# Reading a minibinder's interface with a fibrillin-domain protein

The binder covered a surface of exposed loops and strands rich in aromatic and aliphatic side chains. Its target was a plastid lipid-associated protein/fibrillin conserved domain-containing protein from Sphingomonadales.

Target sequence: MRHASVIKQELAALGAETEVGFRAGPAATARIRELAAELEGMNPTPEPARAASLLRGRWRLLYSNFELQRRTTLAQLSTRLLPADPVEVVELYNEVDPRTGIYDNVINILFDDGTPGMVVMCGRYEAEDDQTIDIRYSDALLIGPGAPVRIPSTTARVSSLRTEVTYLDDGFRLVRGAYGSLYVLERLDPSPMLWSRDS

Starting minibinder, 88 residues: MKTKKEELKELQNELLRKLFRAMGEEDSEEAKELIEFADDLAEDAQEANLEEAIEETESLLEEVDEMGGGDKMTLFKIIRRLLFLIFF

The predicted pose of the binder on its target:
Amino acid sequence: MRHASVIKQELAALGAETEVGFRAGPAATARIRELAAELEGMNPTPEPARAASLLRGRWRLLYSNFELQRRTTLAQLSTRLLPADPVEVVELYNEVDPRTGIYDNVINILFDDGTPGMVVMCGRYEAEDDQTIDIRYSDALLIGPGAPVRIPSTTARVSSLRTEVTYLDDGFRLVRGAYGSLYVLERLDPSPMLWSRDS
Amino acid sequence: MKTKKEELKELQNELLRKLFRAMGEEDSEEAKELIEFADDLAEDAQEANLEEAIEETESLLEEVDEMGGGDKMTLFKIIRRLLFLIFF
Repeated sequence: MRHASVIKQELAALGAETEVGFRAGPAATARIRELAAELEGMNPTPEPARAASLLRGRWRLLYSNFELQRRTTLAQLSTRLLPADPVEVVELYNEVDPRTGIYDNVINILFDDGTPGMVVMCGRYEAEDDQTIDIRYSDALLIGPGAPVRIPSTTARVSSLRTEVTYLDDGFRLVRGAYGSLYVLERLDPSPMLWSRDS
Repeated sequence: MKTKKEELKELQNELLRKLFRAMGEEDSEEAKELIEFADDLAEDAQEANLEEAIEETESLLEEVDEMGGGDKMTLFKIIRRLLFLIFF
């Protein structure tokens, strides 16, 4: 039996080694699954979906087993709404504000000329039960060198995304979605940035 | 005569039905909702992106046919690649 802090350190190291999972081979994937399951057995928060003070904040994505391409295009990030300009995904994080129900995903990108930008996936969540949250995404915002571009979302027609918060403490969160998706997150700040939804 | 949007919708529907059938969930409410979502994405897609989207969807169909089946996690990953869902 190991301390949770050791498991978290190993997960973070594997996240960095695999570039947030973009470069995860079978051995790293299997190890991450084992570590996540072990950490989930140590969850100190009995009703994590309702633990607002612990959920609130800005969370860096350390690892996901969802296949995301580091080098991609604006077309791919906007579900083909925008032209296929090449971009590189640099960092992904999640911002949660339980008071307003905000659940935003933020993707930091670089354009091919090195200019920074971001895609903000605007979402709201509700606790469905003690462990499960329902997330509904509405629209997204591309923030780059020009004026922000609103990407209208058709995801309102897809049922809300049900996810389980399987581990939660003051600095670390594990989330599991459908069909074995896993997200490993570390808390950067207990206060979210709230990448202005009206600016 | 079919437009490229209609062609993409048909290809996406064929792929999604194959995937959900392989998962044993062909008639589920989730499958119906994702097919409708894929139709909406194809309708909203920029015209210049449609040729590549058709080619990508055809490539995914070939990949699924070559697999001959798979576990639910592998099949769902293909669904996420098809729809390029960046929700996490």

However plausible, the structures and binding effects described here were all predicted, never measured. Each candidate was built on and compared with the template, the best design up to that point.

## Around the target's Arg80 loop

The first candidate carried N49D+L83F. Binder Asn49 had hydrogen-bonded to the backbone of target Arg80 and Leu82, while Leu83 grazed target Thr79. Given these replacements, the variant was expected to bind far less well than the template. No reliable pose emerged, leaving the cause uncertain.

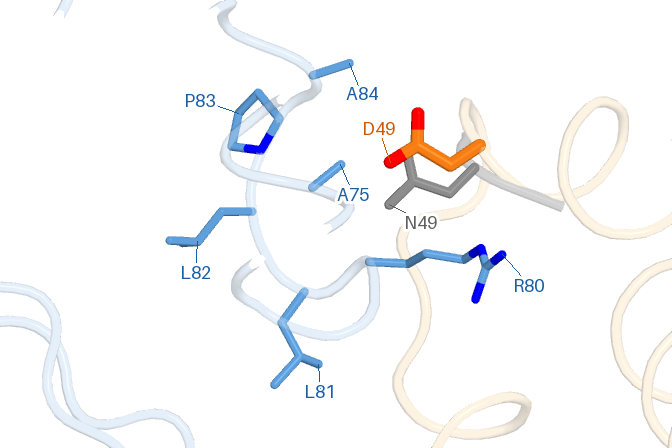
N49D near target Arg80 and Leu82, with the old side chain gray, the new one orange and target residues blue. Here and below, any dashes link polar atoms that lie close in one sampled model; the description keeps to bonds found in a majority of the models.

In M23I+L41E+F84Y, the original residues had rested against target Tyr179, Thr79 and Gln76, respectively. I'd call this a large predicted win, and it became the template. Ile23 made no lasting contact, Glu41 stayed on target Thr79, and Tyr84 hydrogen-bonded to target Gln76 while leaning on Arg80. The added hydroxyl may have helped, but its effect was not isolated.

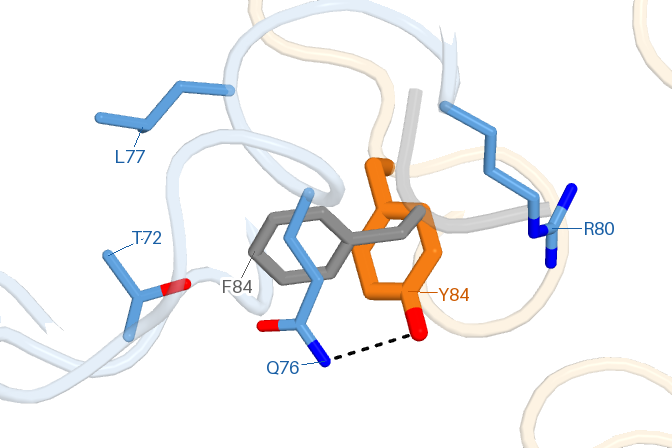
F84Y beside target Gln76 and Arg80.

Q46D+N49M+Y84N replaced hydrogen-bond partners of target Gln76 and the target backbone from Arg80 to Leu82. Predicted affinity was lower than the template's. Asn84 bonded to the backbone of target Gln76, but Asp46 and Met49 disengaged, probably loosening the hold on the loop.

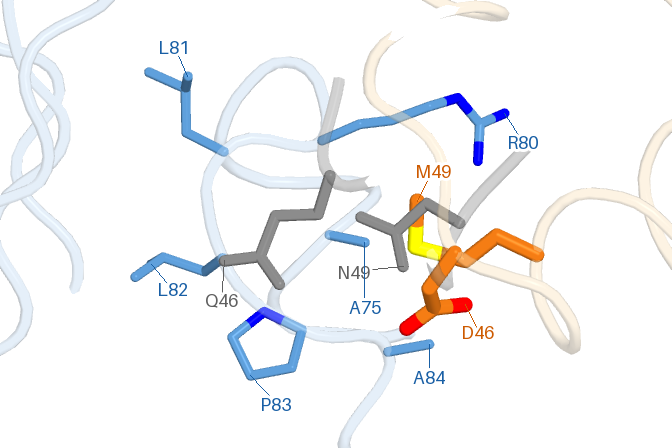
N49M and Q46D along target Arg80 through Ala84.

Q12D+N49D+F76Q altered binder Asn49, along with residues that had brushed target Arg80 and lain against target Tyr179. The replacements left a much weaker predicted binder. Asp12 had no stable partner, Gln76 retained target Tyr179, and Asp49 only skimmed the loop. Unlike asparagine, aspartate cannot donate a side-chain hydrogen bond to a backbone carbonyl, which may have mattered.

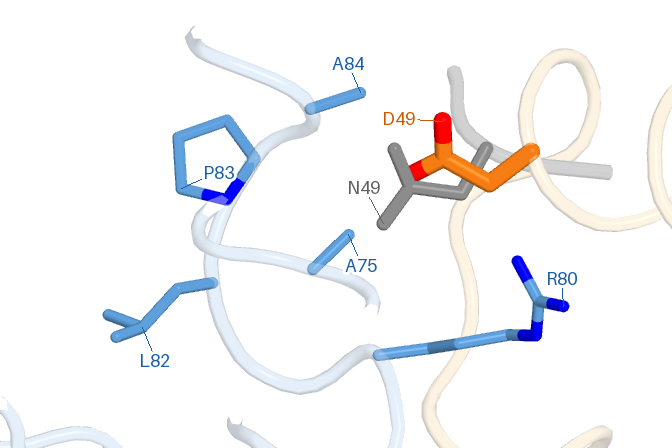
N49D near target Ala75, Arg80 and Leu82.

Before F37E+Q46K+F88I, Phe37 had touched target Leu161, Gln46 had held the loop, and Phe88 had lain across target strand residues including Leu92 and Tyr183. Bearing these replacements, the binder was predicted to bind about as strongly, so the template stayed. Ile88 covered less surface, perhaps offset by a salt bridge from Glu37 to target Arg157. Lys46 kept the backbone bond to target Arg80, which needs no particular side chain.

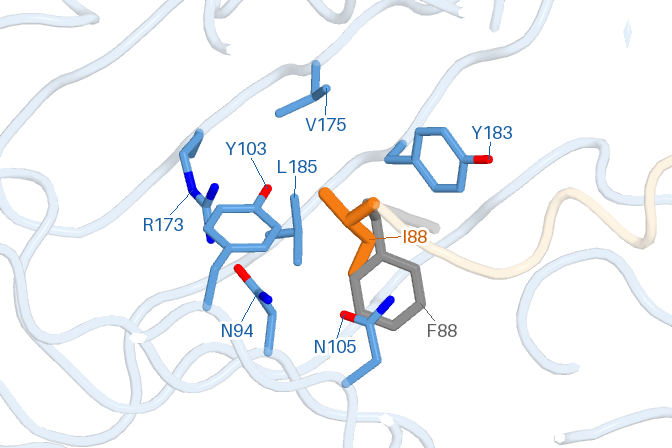
F88I among target Asn94, Tyr183 and Leu185.

Q46Y+N49Y exchanged the amides bonded to the target loop's backbone for aromatic rings. Binding was expected to fall far short of the template's. Tyr46 settled on target Leu82 and Pro83, and Tyr49 on target Ala75, Arg80 and Ala84. Packing apparently could not repay the lost hydrogen bonds.

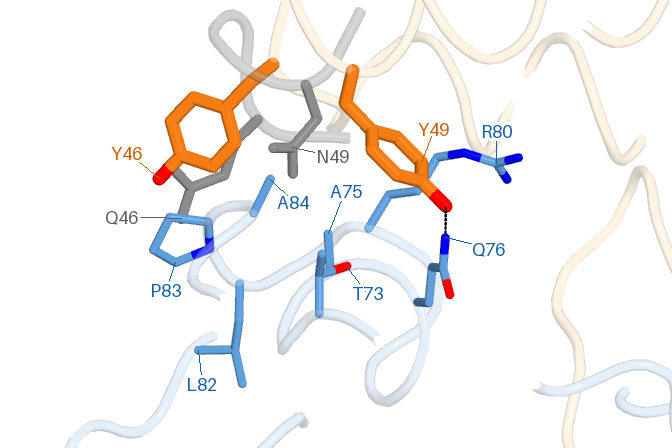
N49Y and Q46Y around target Arg80, Leu82 and Pro83.

## The target's strands and Tyr179

In E30Q+I86L, Glu30 had contacted target Tyr179, while Ile86 had nestled against target Phe66, Leu68 and Leu77 and bonded through its backbone to Asn105. I'd call the pair neutral for predicted binding. Gln30 kept its contact, but Leu86 only grazed target Tyr137 and Tyr183. New hydrogen bonds elsewhere may have compensated.

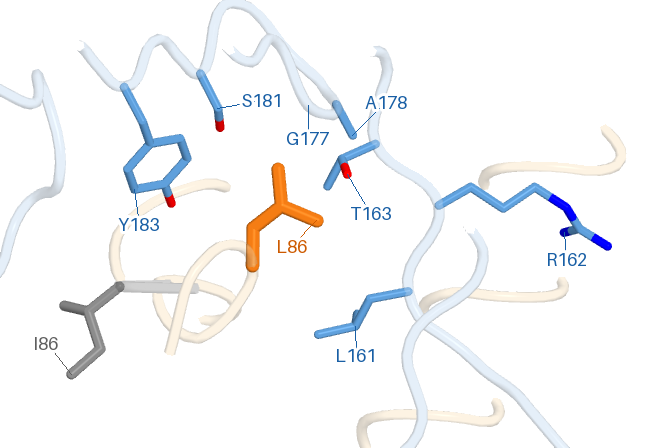
I86L near target Leu161 and Tyr183, with the old binder laid onto the new pose.

E25D+I79N+Y84F changed Glu25 and Ile79, in faint and firm contact with target Tyr179, and Tyr84, bonded to target Gln76. Computed affinity was lower. Asp25 gained a hydrogen bond to target Tyr179 as Asn79 withdrew from it, and Phe84 met target Gln76 without bonding. Losing either the nonpolar contact or the hydroxyl could explain the decline.

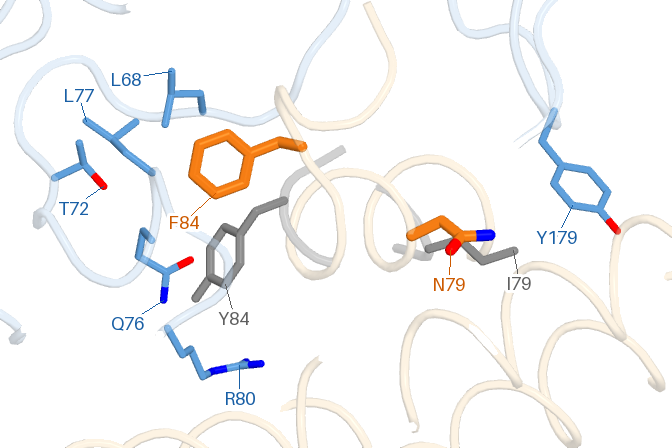
Y84F and I79N with target Gln76, Arg80 and Tyr179.

D44Y+N49D+F88H replaced the loop-binding Asn49, the strand-covering Phe88, and Asp44, which had hydrogen-bonded to target Ser153, Thr154 and Thr155 and paired with Arg157. This left a far weaker binder in the prediction. Tyr44 merely rested on target Thr155, Asp49 again lost the loop bonds, and His88 moved toward target Leu161. The missing polar contacts were a likely cause.

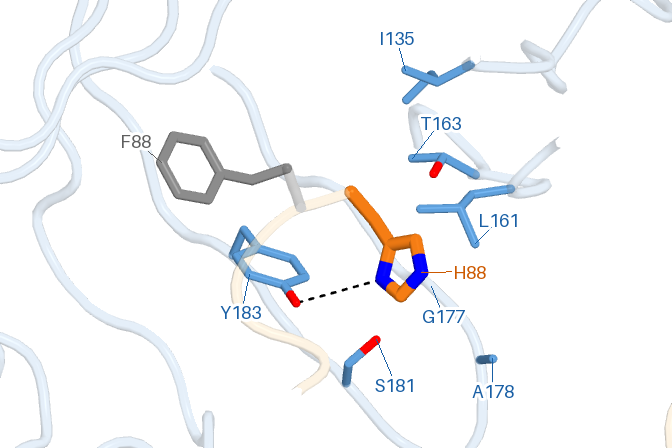
F88H near target Leu161, Thr163 and Tyr183.

Next came K77Y+R80T+L82Y. Binder Lys77 had touched target Glu67, binder Arg80 had salt-bridged that glutamate and bonded to the target backbone at Asn65 and Tyr179, and binder Leu82 had brushed target Arg80. With these replacements, modelled binding was much weaker. The pose shifted, with Tyr77 on target Asn65, Thr80 on target Phe66 and Tyr82 still peripheral. Threonine lacks arginine's reach and charge, and removing positive charge near target Glu67 plausibly hurt.

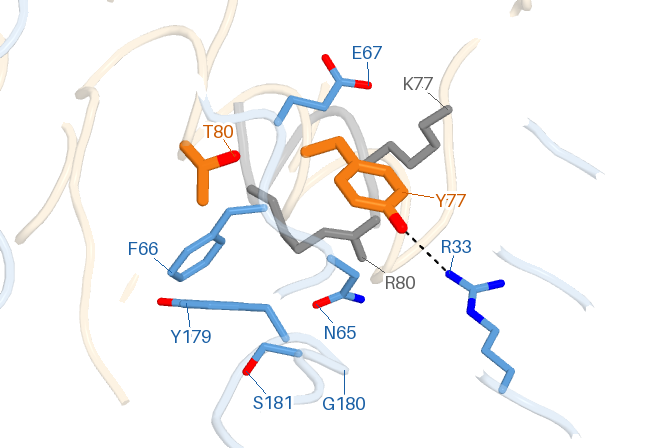
R80T and K77Y beside target Asn65, Phe66 and Glu67.

F20M+I79M changed residues that both lay against target Tyr179. The variant was expected to roughly equal the template. Met20 drew back but Met79 maintained contact, suggesting that a flexible nonpolar side chain could also serve against this ring.

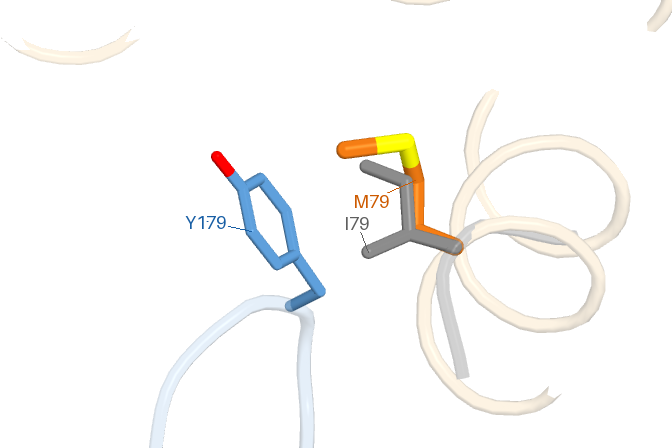
I79M beside target Tyr179.

## The rim near target Ser159

In E33Y+E36L, both glutamates had only skirted the target around Ser159. I'd rate the predicted effect as neutral. Tyr33 hydrogen-bonded to target Ser160, while Leu36 remained marginal. Bonds at an exposed edge compete with water, perhaps explaining the lack of gain.

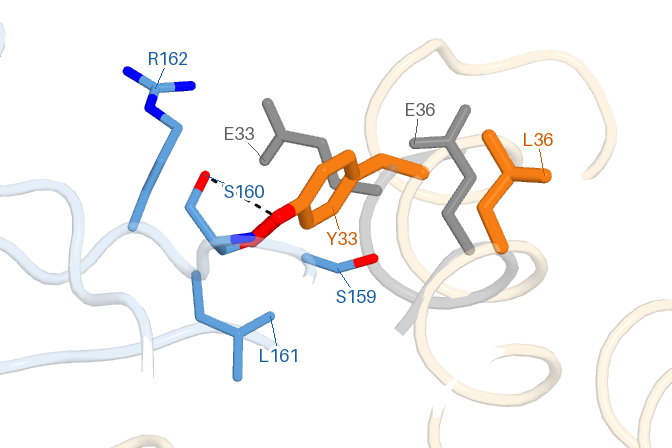
E33Y and E36L near target Ser159 and Ser160.

E36L+A53S paired the same rim replacement with one at Ala53, which had sat against target Arg80. Predicted affinity was similar to the template's. Leu36 again hardly engaged, and Ser53 hydrogen-bonded to target Arg80, but Tyr84 lost its bond to target Gln76, possibly an even trade.

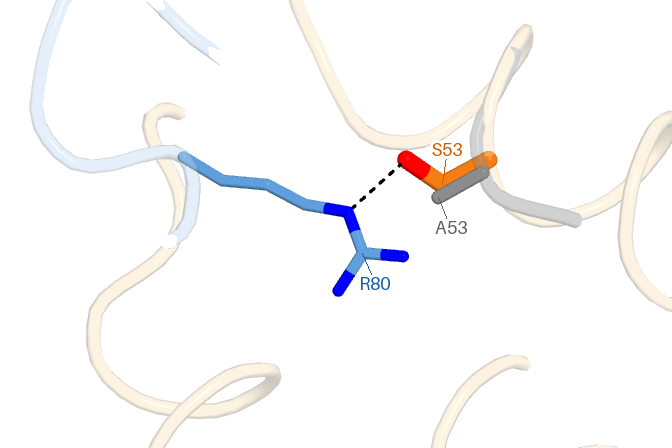
A53S beside target Arg80.

## Target Gln76, Thr79 and the binder's tail

I23M+Y84N replaced Ile23, which had no regular partner, and Tyr84, which had engaged target Gln76 and Arg80. It produced a stronger predicted binder and became the template. Met23 likewise stayed off the target, while Asn84 kept a hydrogen bond to target Gln76. A compact amide may have suited this site, with its earlier showing masked by replacements at binder positions 46 and 49, but the contacts did not clearly explain the gain.

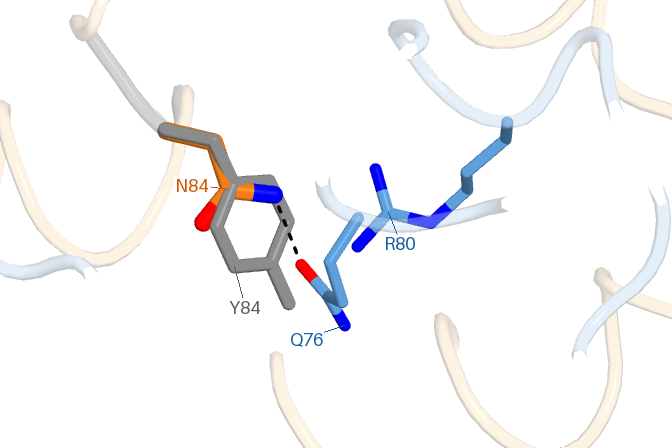
Y84N with target Gln76 and Arg80.

In E41L+M73E, Glu41 had rested on target Thr79 and Met73 had lacked a consistent contact. Bearing this pair, the binder was predicted to bind more strongly, and it was carried forward. Leu41 remained on target Thr79, Glu73 just reached target Arg33, and binder Asp40 regained a salt bridge to target Arg157. Leucine is easier to bury than glutamate, and Glu73 could have added electrostatic attraction; neither was tested alone.

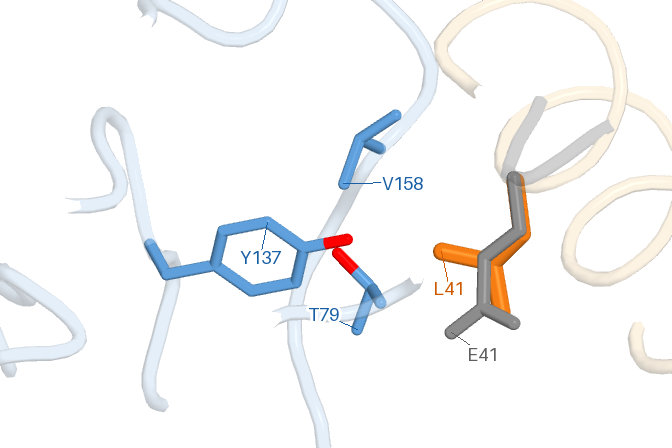
E41L among target Thr79, Tyr137 and Val158.

Before F20K+A53T+F88G, Phe20 had touched target Tyr179, Ala53 had touched target Arg80, and Phe88's backbone had bonded to target Tyr103. The candidate was expected to bind about as well as the template. Lys20 and Thr53 added hydrogen bonds to the same partners, and Gly88's backbone bonded to target Thr163 and Tyr183. The terminal ring therefore seemed dispensable in this combination.

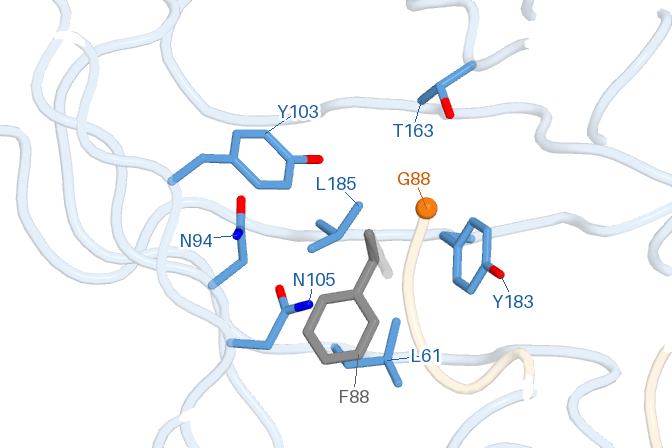
F88G near target Tyr103, Thr163 and Tyr183.

D44Q+F76L+F88M changed residues that had engaged the target's Ser153 loop, Tyr179 and Tyr103, respectively. I'd call it a predicted draw, and the template stayed. Gln44 kept a hydrogen bond to target Ser153, Leu76 remained on target Tyr179, and Met88 spread over the strands, perhaps offsetting the lost bonds to target Thr154 and Thr155.

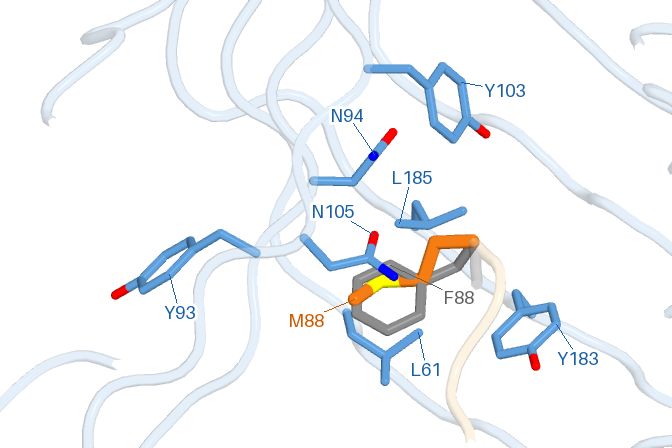
F88M among target Tyr93, Asn105 and Tyr183.

## The whole interface

The best design overall was the template established by E41L+M73E: MKTKKEELKELQNELLRKLFRAMGEEDSEEAKELIEFADDLAEDAQEANLEEAIEETESLLEEVDEMGGGDKETLFKIIRRLLNLIFF

With Met23 and Leu41 restored, it differed from the start only by M73E+F84N. Together these gave far better predicted binding, with a confidently modelled interface.

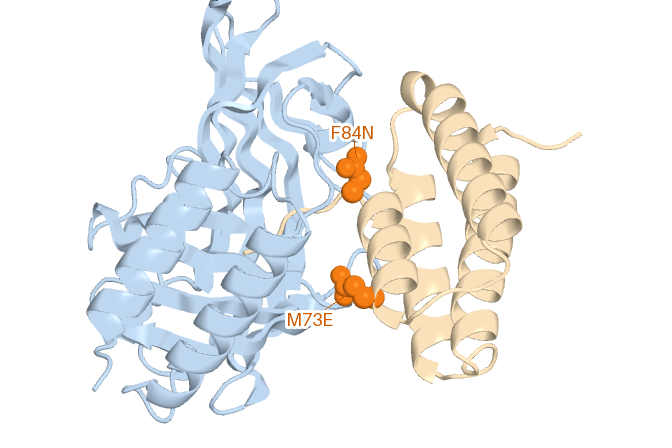
The final complex, with the target pale blue, the binder pale orange and the M73E and F84N side chains as orange spheres.

The predictions favored a binder that hydrogen-bonded to the target's exposed loop backbone, through an amide at binder position 49, the main chain at 46, and aspartate or glutamine at 44. They also favored positive side chains at binder positions 77 and 80 facing target Glu67, nonpolar ones at 76 and 79 against target Tyr179, and a small amide at 84 beside target Gln76, accompanied by Leu41 and Glu73. The binder's rim and last residue were more forgiving. Although the evidence came from combined replacements, the predictions argued against acidic or bulky residues at binder position 49, aromatic rings in place of its loop-binding polar groups, and removing the positive charges opposite target Glu67.